# Binding a helical surface on an RrF2 family regulator

A surface that mixes charged side chains with exposed hydrophobic ones poses an awkward problem: a binder has to cover the greasy parts without stripping water from polar groups and leaving them unpaired. The target here, a bacterial RrF2 family transcriptional regulator, offered such a site, mostly helical, with arginines and lysines alongside alanines and a phenylalanine.

Target sequence: MQITRTEEYALRGLVFLARQPPEKVTLVSEISKEQKIPEAFLAKIFQRLSKAGLLRSIRGANGGFSLGRPANRITMKEVMEALEGPIGLSRCLVREGECEEEAVCPLHPIWEELQHRFVEVLDGTTVEDLAKRMVRDGRRGRG

The starting design was a 92-residue minibinder that could not be placed on the target with any confidence.

Starting sequence: NLPNLGMTREEMVRALRELLRRAPEDKTEIREYNKAAIESVEDGDPWRSIYKLLKEFYAVPRRLGDEFQARGVRILVEVAEYKAEEEEAANQ

Binding was never measured, and every structure and effect described here came from computational prediction. A script chose the substitutions, and each mutant was built on and compared with the best design so far, the incumbent.

## The binder's helices and the target's basic side chains

The first mutant changed binder glutamate 39 to leucine, and against the starting design it was computed to be negative for binding. The substitution replaced an acid on the binder's second helix with a hydrophobic side chain. Neither design had a reliable bound structure, so no contacts could explain the difference, and the starting design stayed.

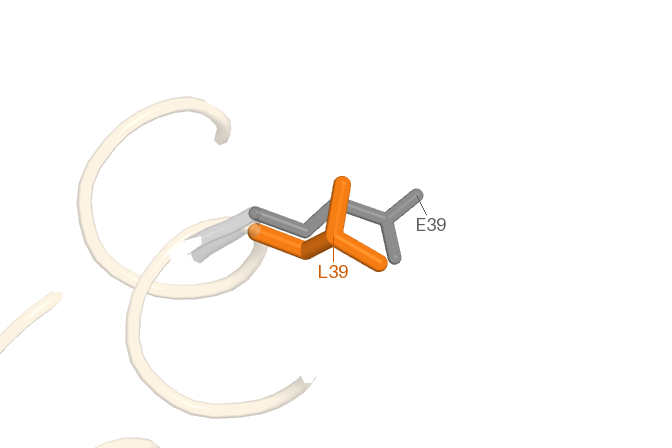
Binder glutamate 39 to leucine, with the old binder laid onto the new pose, the old side chain gray and the new one orange; target residues, blue in these close-ups, were too distant to draw. Dashes in these pictures mark polar contacts in a single prediction; only those that persist from model to model count as bonds in the text.

Arginine 14 to alanine and serine 49 to methionine came together, and this mutant was predicted to bind more strongly than the incumbent. There was now a credible complex, in which Met49, on the binder's third helix, lay against target Lys44. Methionine is long and flexible, a reasonable match for the hydrocarbon stem of a lysine. Binder Ala14, on the first helix, made no consistent target contact, but neither substitution was tested alone, so the credit could not be divided. Both were carried forward.

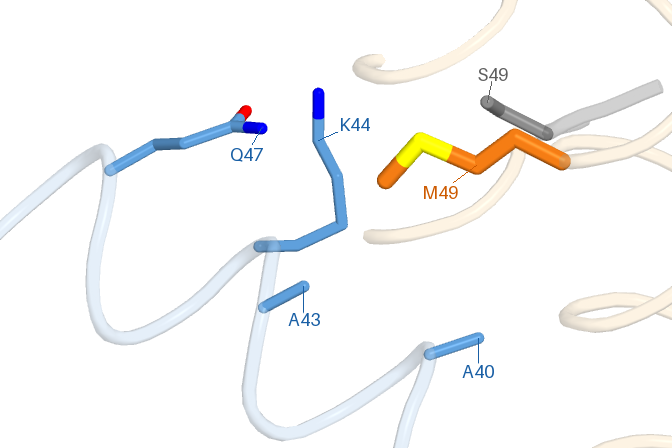
Binder serine 49 to methionine, with target Ala40, Ala43, Lys44 and Gln47.

In the model, glutamate 32 to phenylalanine with lysine 52 to leucine appeared to leave the binder far worse at binding. Binder Glu32, on the second helix, had hydrogen-bonded to the backbone of target Arg5 and Thr6 and to the Thr6 side chain, whereas binder Lys52, on the third, had only grazed target Ala40. The mutant had no dependable placement and was dropped. Phenylalanine cannot make those hydrogen bonds, which made it the likelier culprit.

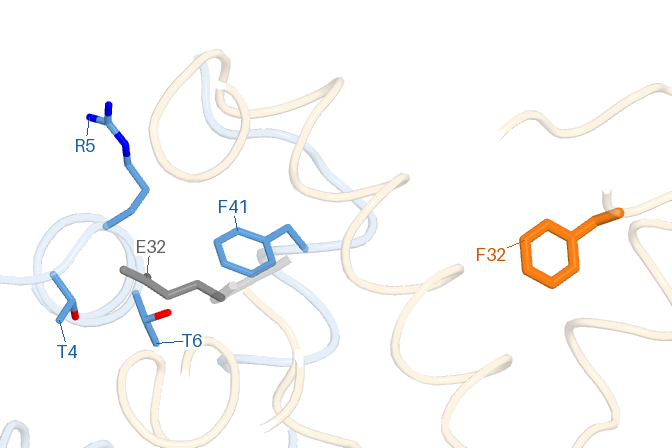
Binder glutamate 32 to phenylalanine, overlaid on the earlier pose beside target Thr4, Arg5, Thr6 and Phe41.

Leucine 53 to tyrosine, computed against the incumbent, was strongly negative for binding. From the binder's third helix, Leu53 had rested on target Ala40 and Phe41, and with tyrosine the docking became uncertain. A longer, rigid ring tipped with a hydroxyl probably fitted this hydrophobic spot poorly. Leucine stayed.

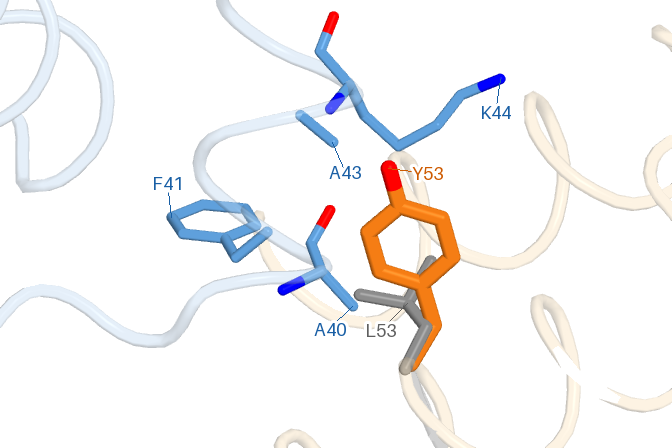
Binder leucine 53 to tyrosine, overlaid on the earlier pose with target Ala40, Phe41, Ala43 and Lys44.

The alanine 23 to valine mutant was predicted to bind more strongly than the incumbent, and replaced it. This binder loop position had no stable contact with the target before or after, so the contacts did not explain the gain.

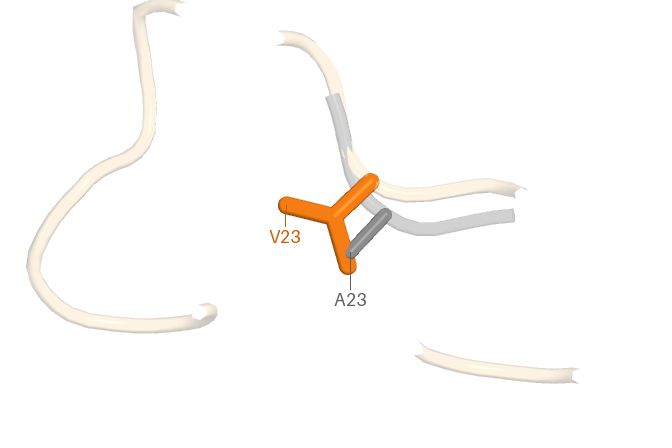
Binder alanine 23 to valine, with no target residue near enough to draw.

## The face of the second helix

Tyrosine 33 to glycine plus serine 40 to threonine left the modelled binder much worse at binding and was discarded. Binder Tyr33 had leaned on target Phe41, and binder Ser40 on target Lys44; the mutant gave no trustworthy complex. Glycine removes the aromatic surface and tends to destabilize helices, while threonine adds a branch close to the backbone. Either could have done the damage.

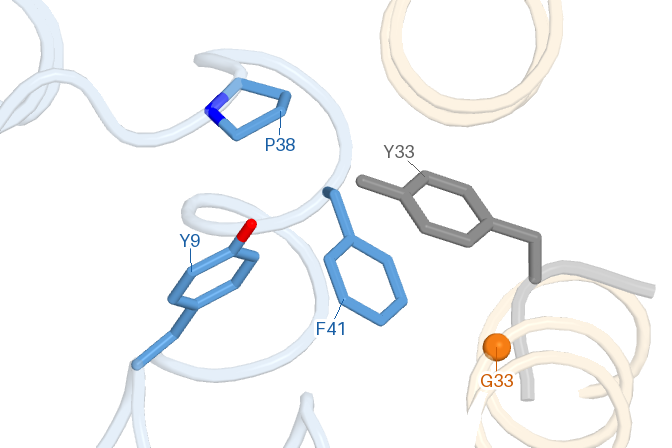
Binder tyrosine 33 to glycine, superimposed on the earlier pose with target Tyr9, Pro38 and Phe41.

Glutamate 39 to leucine came up again, and against this incumbent the computed effect was strongly negative. Binder Glu39 had lain against target Lys44 and Arg48, while the leucine mutant could not be placed reliably. Leucine could in principle touch the stems of those residues, but it offers nothing to their positive ends, so the acid's charge probably mattered. Glutamate was retained.

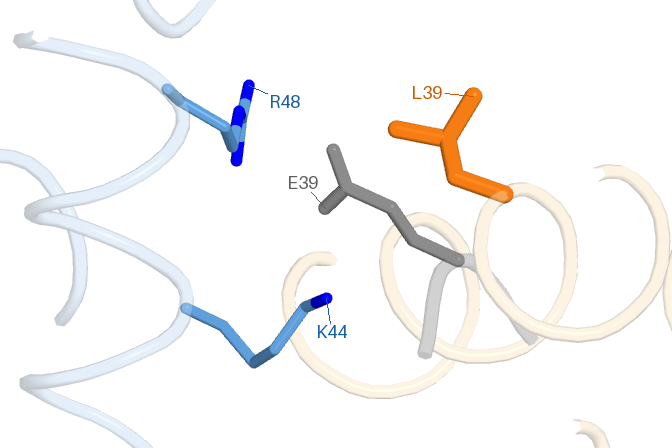
Binder glutamate 39 to leucine, superimposed on the earlier pose with target Lys44 and Arg48.

With threonine 28 to aspartate and glutamate 32 to methionine, the binder was expected to bind less strongly than the incumbent. Binder Thr28 had brushed target Gln2, and Asp28 held no lasting contact. Binder Met32 still packed against target Thr4 and Arg5, but the glutamate's hydrogen bonds were gone. Elsewhere, binder Met49 lost touch with target Ala40.

Two like-charge pairings also disappeared, binder Glu32 near target Glu84 and binder Arg63 near target Arg5. That relief apparently did not make up for the losses, although the two substitutions could not be separated. Neither was kept.

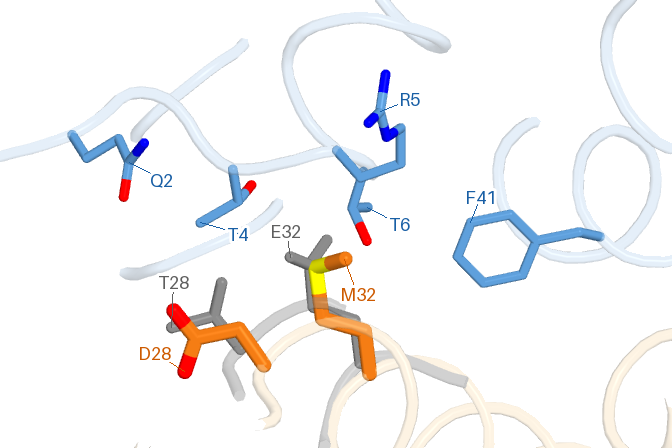
Binder glutamate 32 to methionine and threonine 28 to aspartate, with target Gln2, Thr4, Arg5, Thr6 and Phe41.

## The amino ends of the target's helices

Glutamate 32 to threonine, on its own, appeared in the model to make the binder far worse at binding. No convincing complex remained, and the incumbent stood. Target Arg5 and Thr6 sat at the start of a helix, where backbone NH groups lack their usual partners and a carboxylate can cap them. Threonine is polar, but short and uncharged. A need for both reach and a capping group would also fit the mutants carrying phenylalanine and methionine here.

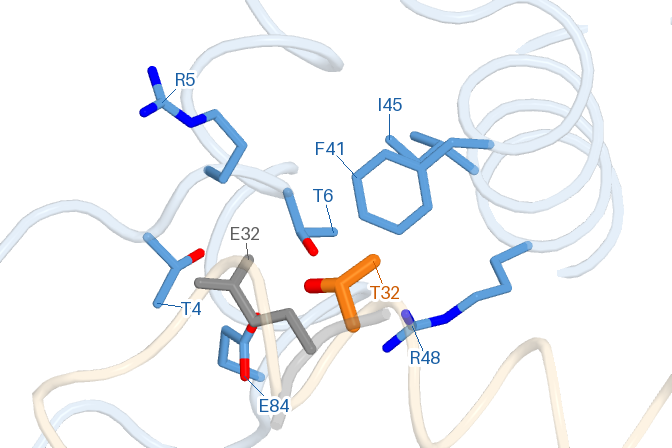
Binder glutamate 32 to threonine, laid onto the earlier pose among target residues including Thr4, Arg5, Thr6 and Glu84.

Computed against the incumbent, glutamate 56 to arginine was heavily negative for binding and was rejected. Binder Glu56, on the third helix, had packed against target Pro38 and Ala40 and hydrogen-bonded to the backbone of the target's Glu39, Ala40 and Phe41. This looked like another acid capping the start of a helix. Arginine brings positive charge and hydrogen-bond donors to a place suited to acceptors, which plausibly explained why the mutant found no well-defined position.

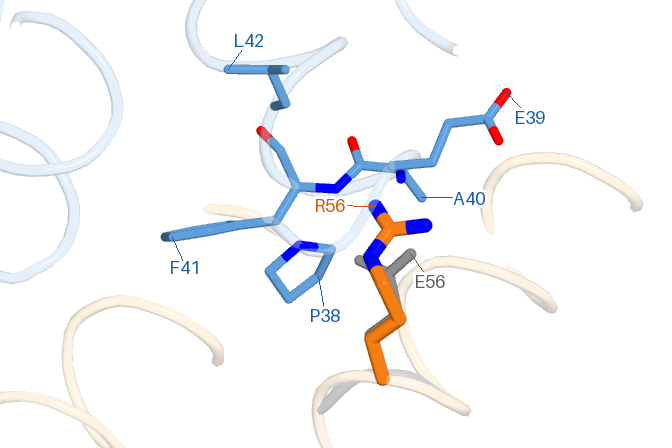
Binder glutamate 56 to arginine, laid onto the earlier pose with target Pro38, Glu39, Ala40, Phe41 and Leu42.

## Around target Phe41

The mutant combining alanine 36 to leucine with tryptophan 47 to alanine was predicted to bind far less strongly than the incumbent. Binder Ala36, on the second helix, had touched target Phe41, while binder Trp47, on the third, had no regular target contact. The mutant's placement was unreliable, and this result alone could not say which substitution was responsible. The pair was dropped.

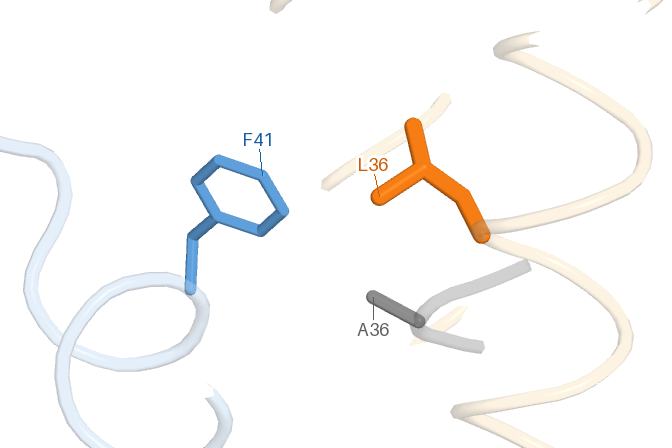
Binder alanine 36 to leucine, overlaid on the earlier pose beside target Phe41.

Alanine 36 to leucine alone left the modelled binder far better at binding, and this mutant became the incumbent. Leu36 reached target Lys44 as well as Phe41, presumably filling space that alanine had left open. Nearby, binder Thr28 gained a hydrogen bond to target Arg5, binder Glu32 met target Phe41, and binder Glu39 formed a salt bridge with target Arg48. Binder Arg63 no longer sat near the like charge of target Arg5, though binder Met49 and Leu53 gave up contacts with target Ala40 and Phe41, respectively.

This also pinned the previous loss on removing binder Trp47, the only difference between the two mutants. Its large ring may have supported the binder's own fold.

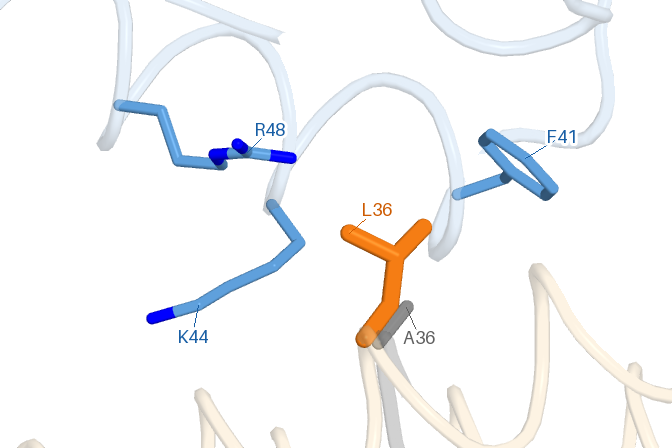
Binder alanine 36 to leucine, with target Phe41, Lys44 and Arg48.

## The binder's loops and the helices beside them

Aspartate 26 to glutamate with proline 61 to alanine was computed to be positive for binding, and both were carried forward. Neither binder position held a persistent target contact before or after, although binder Asp45 gained a hydrogen bond to target Gln47. Replacing a proline may have regularized the third helix, but the longer acid in the loop could equally have contributed.

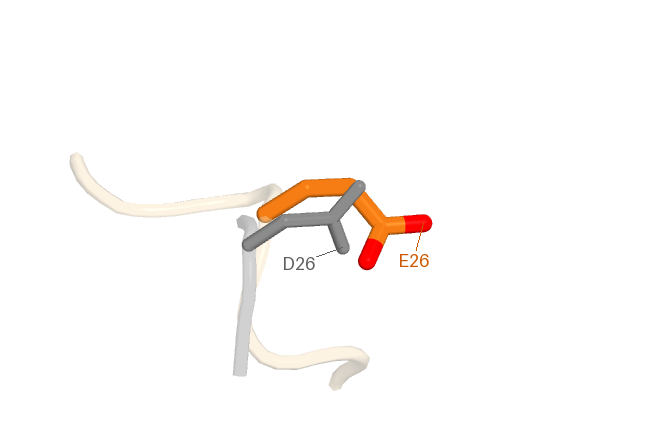
Binder aspartate 26 to glutamate, with no target residue within drawing range.

The mutant with tyrosine 33 to tryptophan and leucine 53 to asparagine was expected to bind much less strongly than the incumbent. Binder Tyr33 had packed against target Phe41, and binder Leu53 against target Ala40 and Lys44; afterward there was no clear binding mode. Tryptophan may have been too bulky, or asparagine too polar for a spot where tyrosine had also fared badly. Neither was kept.

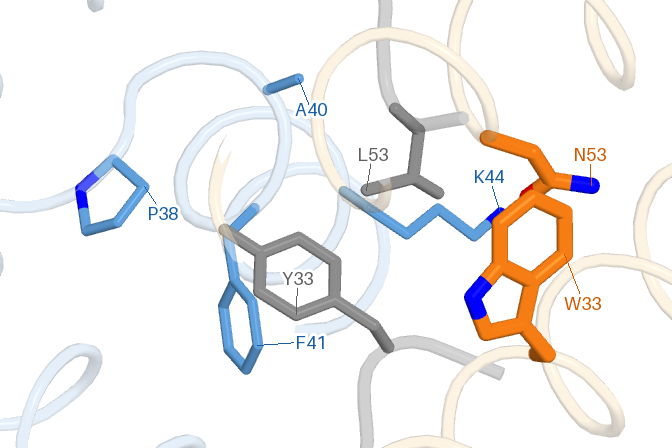
Binder tyrosine 33 to tryptophan and leucine 53 to asparagine, set onto the earlier pose with target Pro38, Ala40, Phe41 and Lys44.

In the model, glutamate 32 to methionine with glutamate 39 to tyrosine appeared to leave the binder far worse at binding. By now binder Glu32 had a salt bridge to target Arg5 on top of its hydrogen bonds, and binder Glu39 had one to target Arg48. The mutant could not be docked convincingly and was set aside, with the loss of both charge pairs a likely cause.

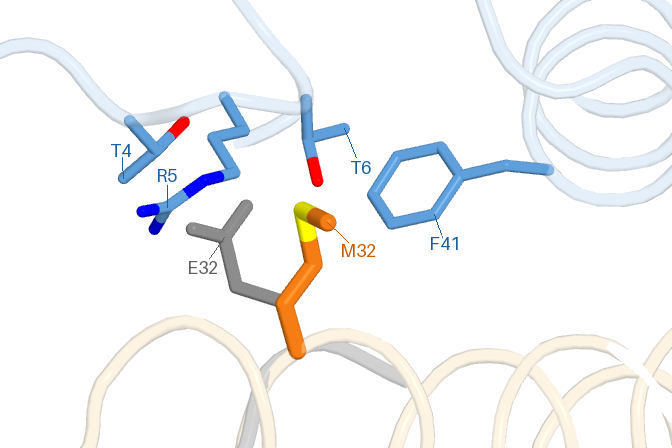
Binder glutamate 32 to methionine, set onto the earlier pose with target Thr4, Arg5, Thr6 and Phe41.

Proline 46 to serine, computed against the incumbent, was negative for binding. Neither residue engaged the target steadily from this binder loop, yet binder Asp45 lost its hydrogen bond to target Gln47, and binder Glu32 its salt bridge to target Arg5. Proline's rigidity may have helped position the neighboring aspartate. The proline stayed.

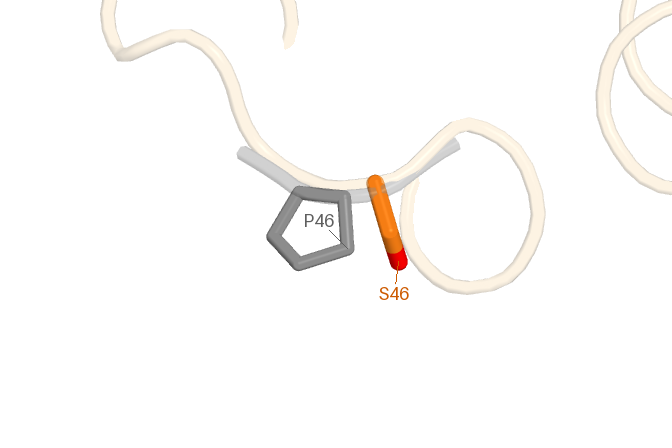
Binder proline 46 to serine, with no target residue close enough to show.

## The interface as a whole

The best design overall carried arginine 14 to alanine, alanine 23 to valine, aspartate 26 to glutamate, alanine 36 to leucine, serine 49 to methionine and proline 61 to alanine. It was predicted to bind far better than the start, with a confidently modelled interface.

Final sequence: NLPNLGMTREEMVAALRELLRRVPEEKTEIREYNKLAIESVEDGDPWRMIYKLLKEFYAVARRLGDEFQARGVRILVEVAEYKAEEEEAANQ

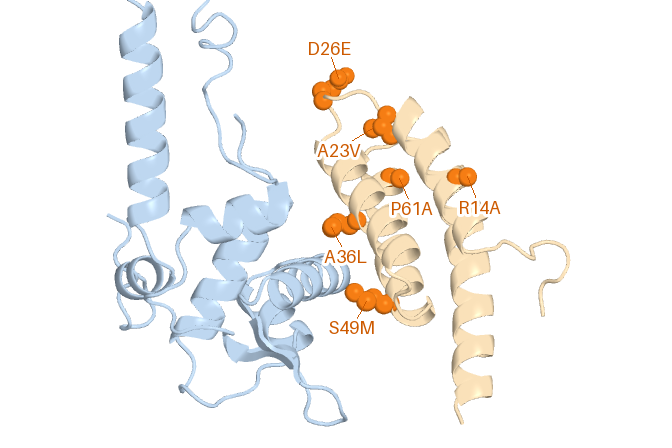
The whole final complex, with the target pale blue, the binder pale orange and side chains that differ from the start as orange spheres.

The predictions favored glutamates at binder positions 32 and 56, each hydrogen-bonding to the start of a target helix. Between them they favored hydrophobic packing, with binder Tyr33 and Leu36 on target Phe41, and binder Met49 and Leu53 across target Ala40, Ala43 and Lys44. The evidence was clearest for the two leucines, each tested by a single substitution.

The favored design also met the target's positive charges with acids, notably binder Glu39 against target Arg48. Binder Glu29 paired with target Arg5, binder Asp43 with target Lys44 and Lys51, and binder Asp45 with target Lys44, though these three acids were never varied.

The predictions argued against neutralizing or reversing the tested interface glutamates and against tyrosine at binder position 53. They also favored keeping binder Pro46 and Trp47, which seemed to support the interface without steadily touching the target.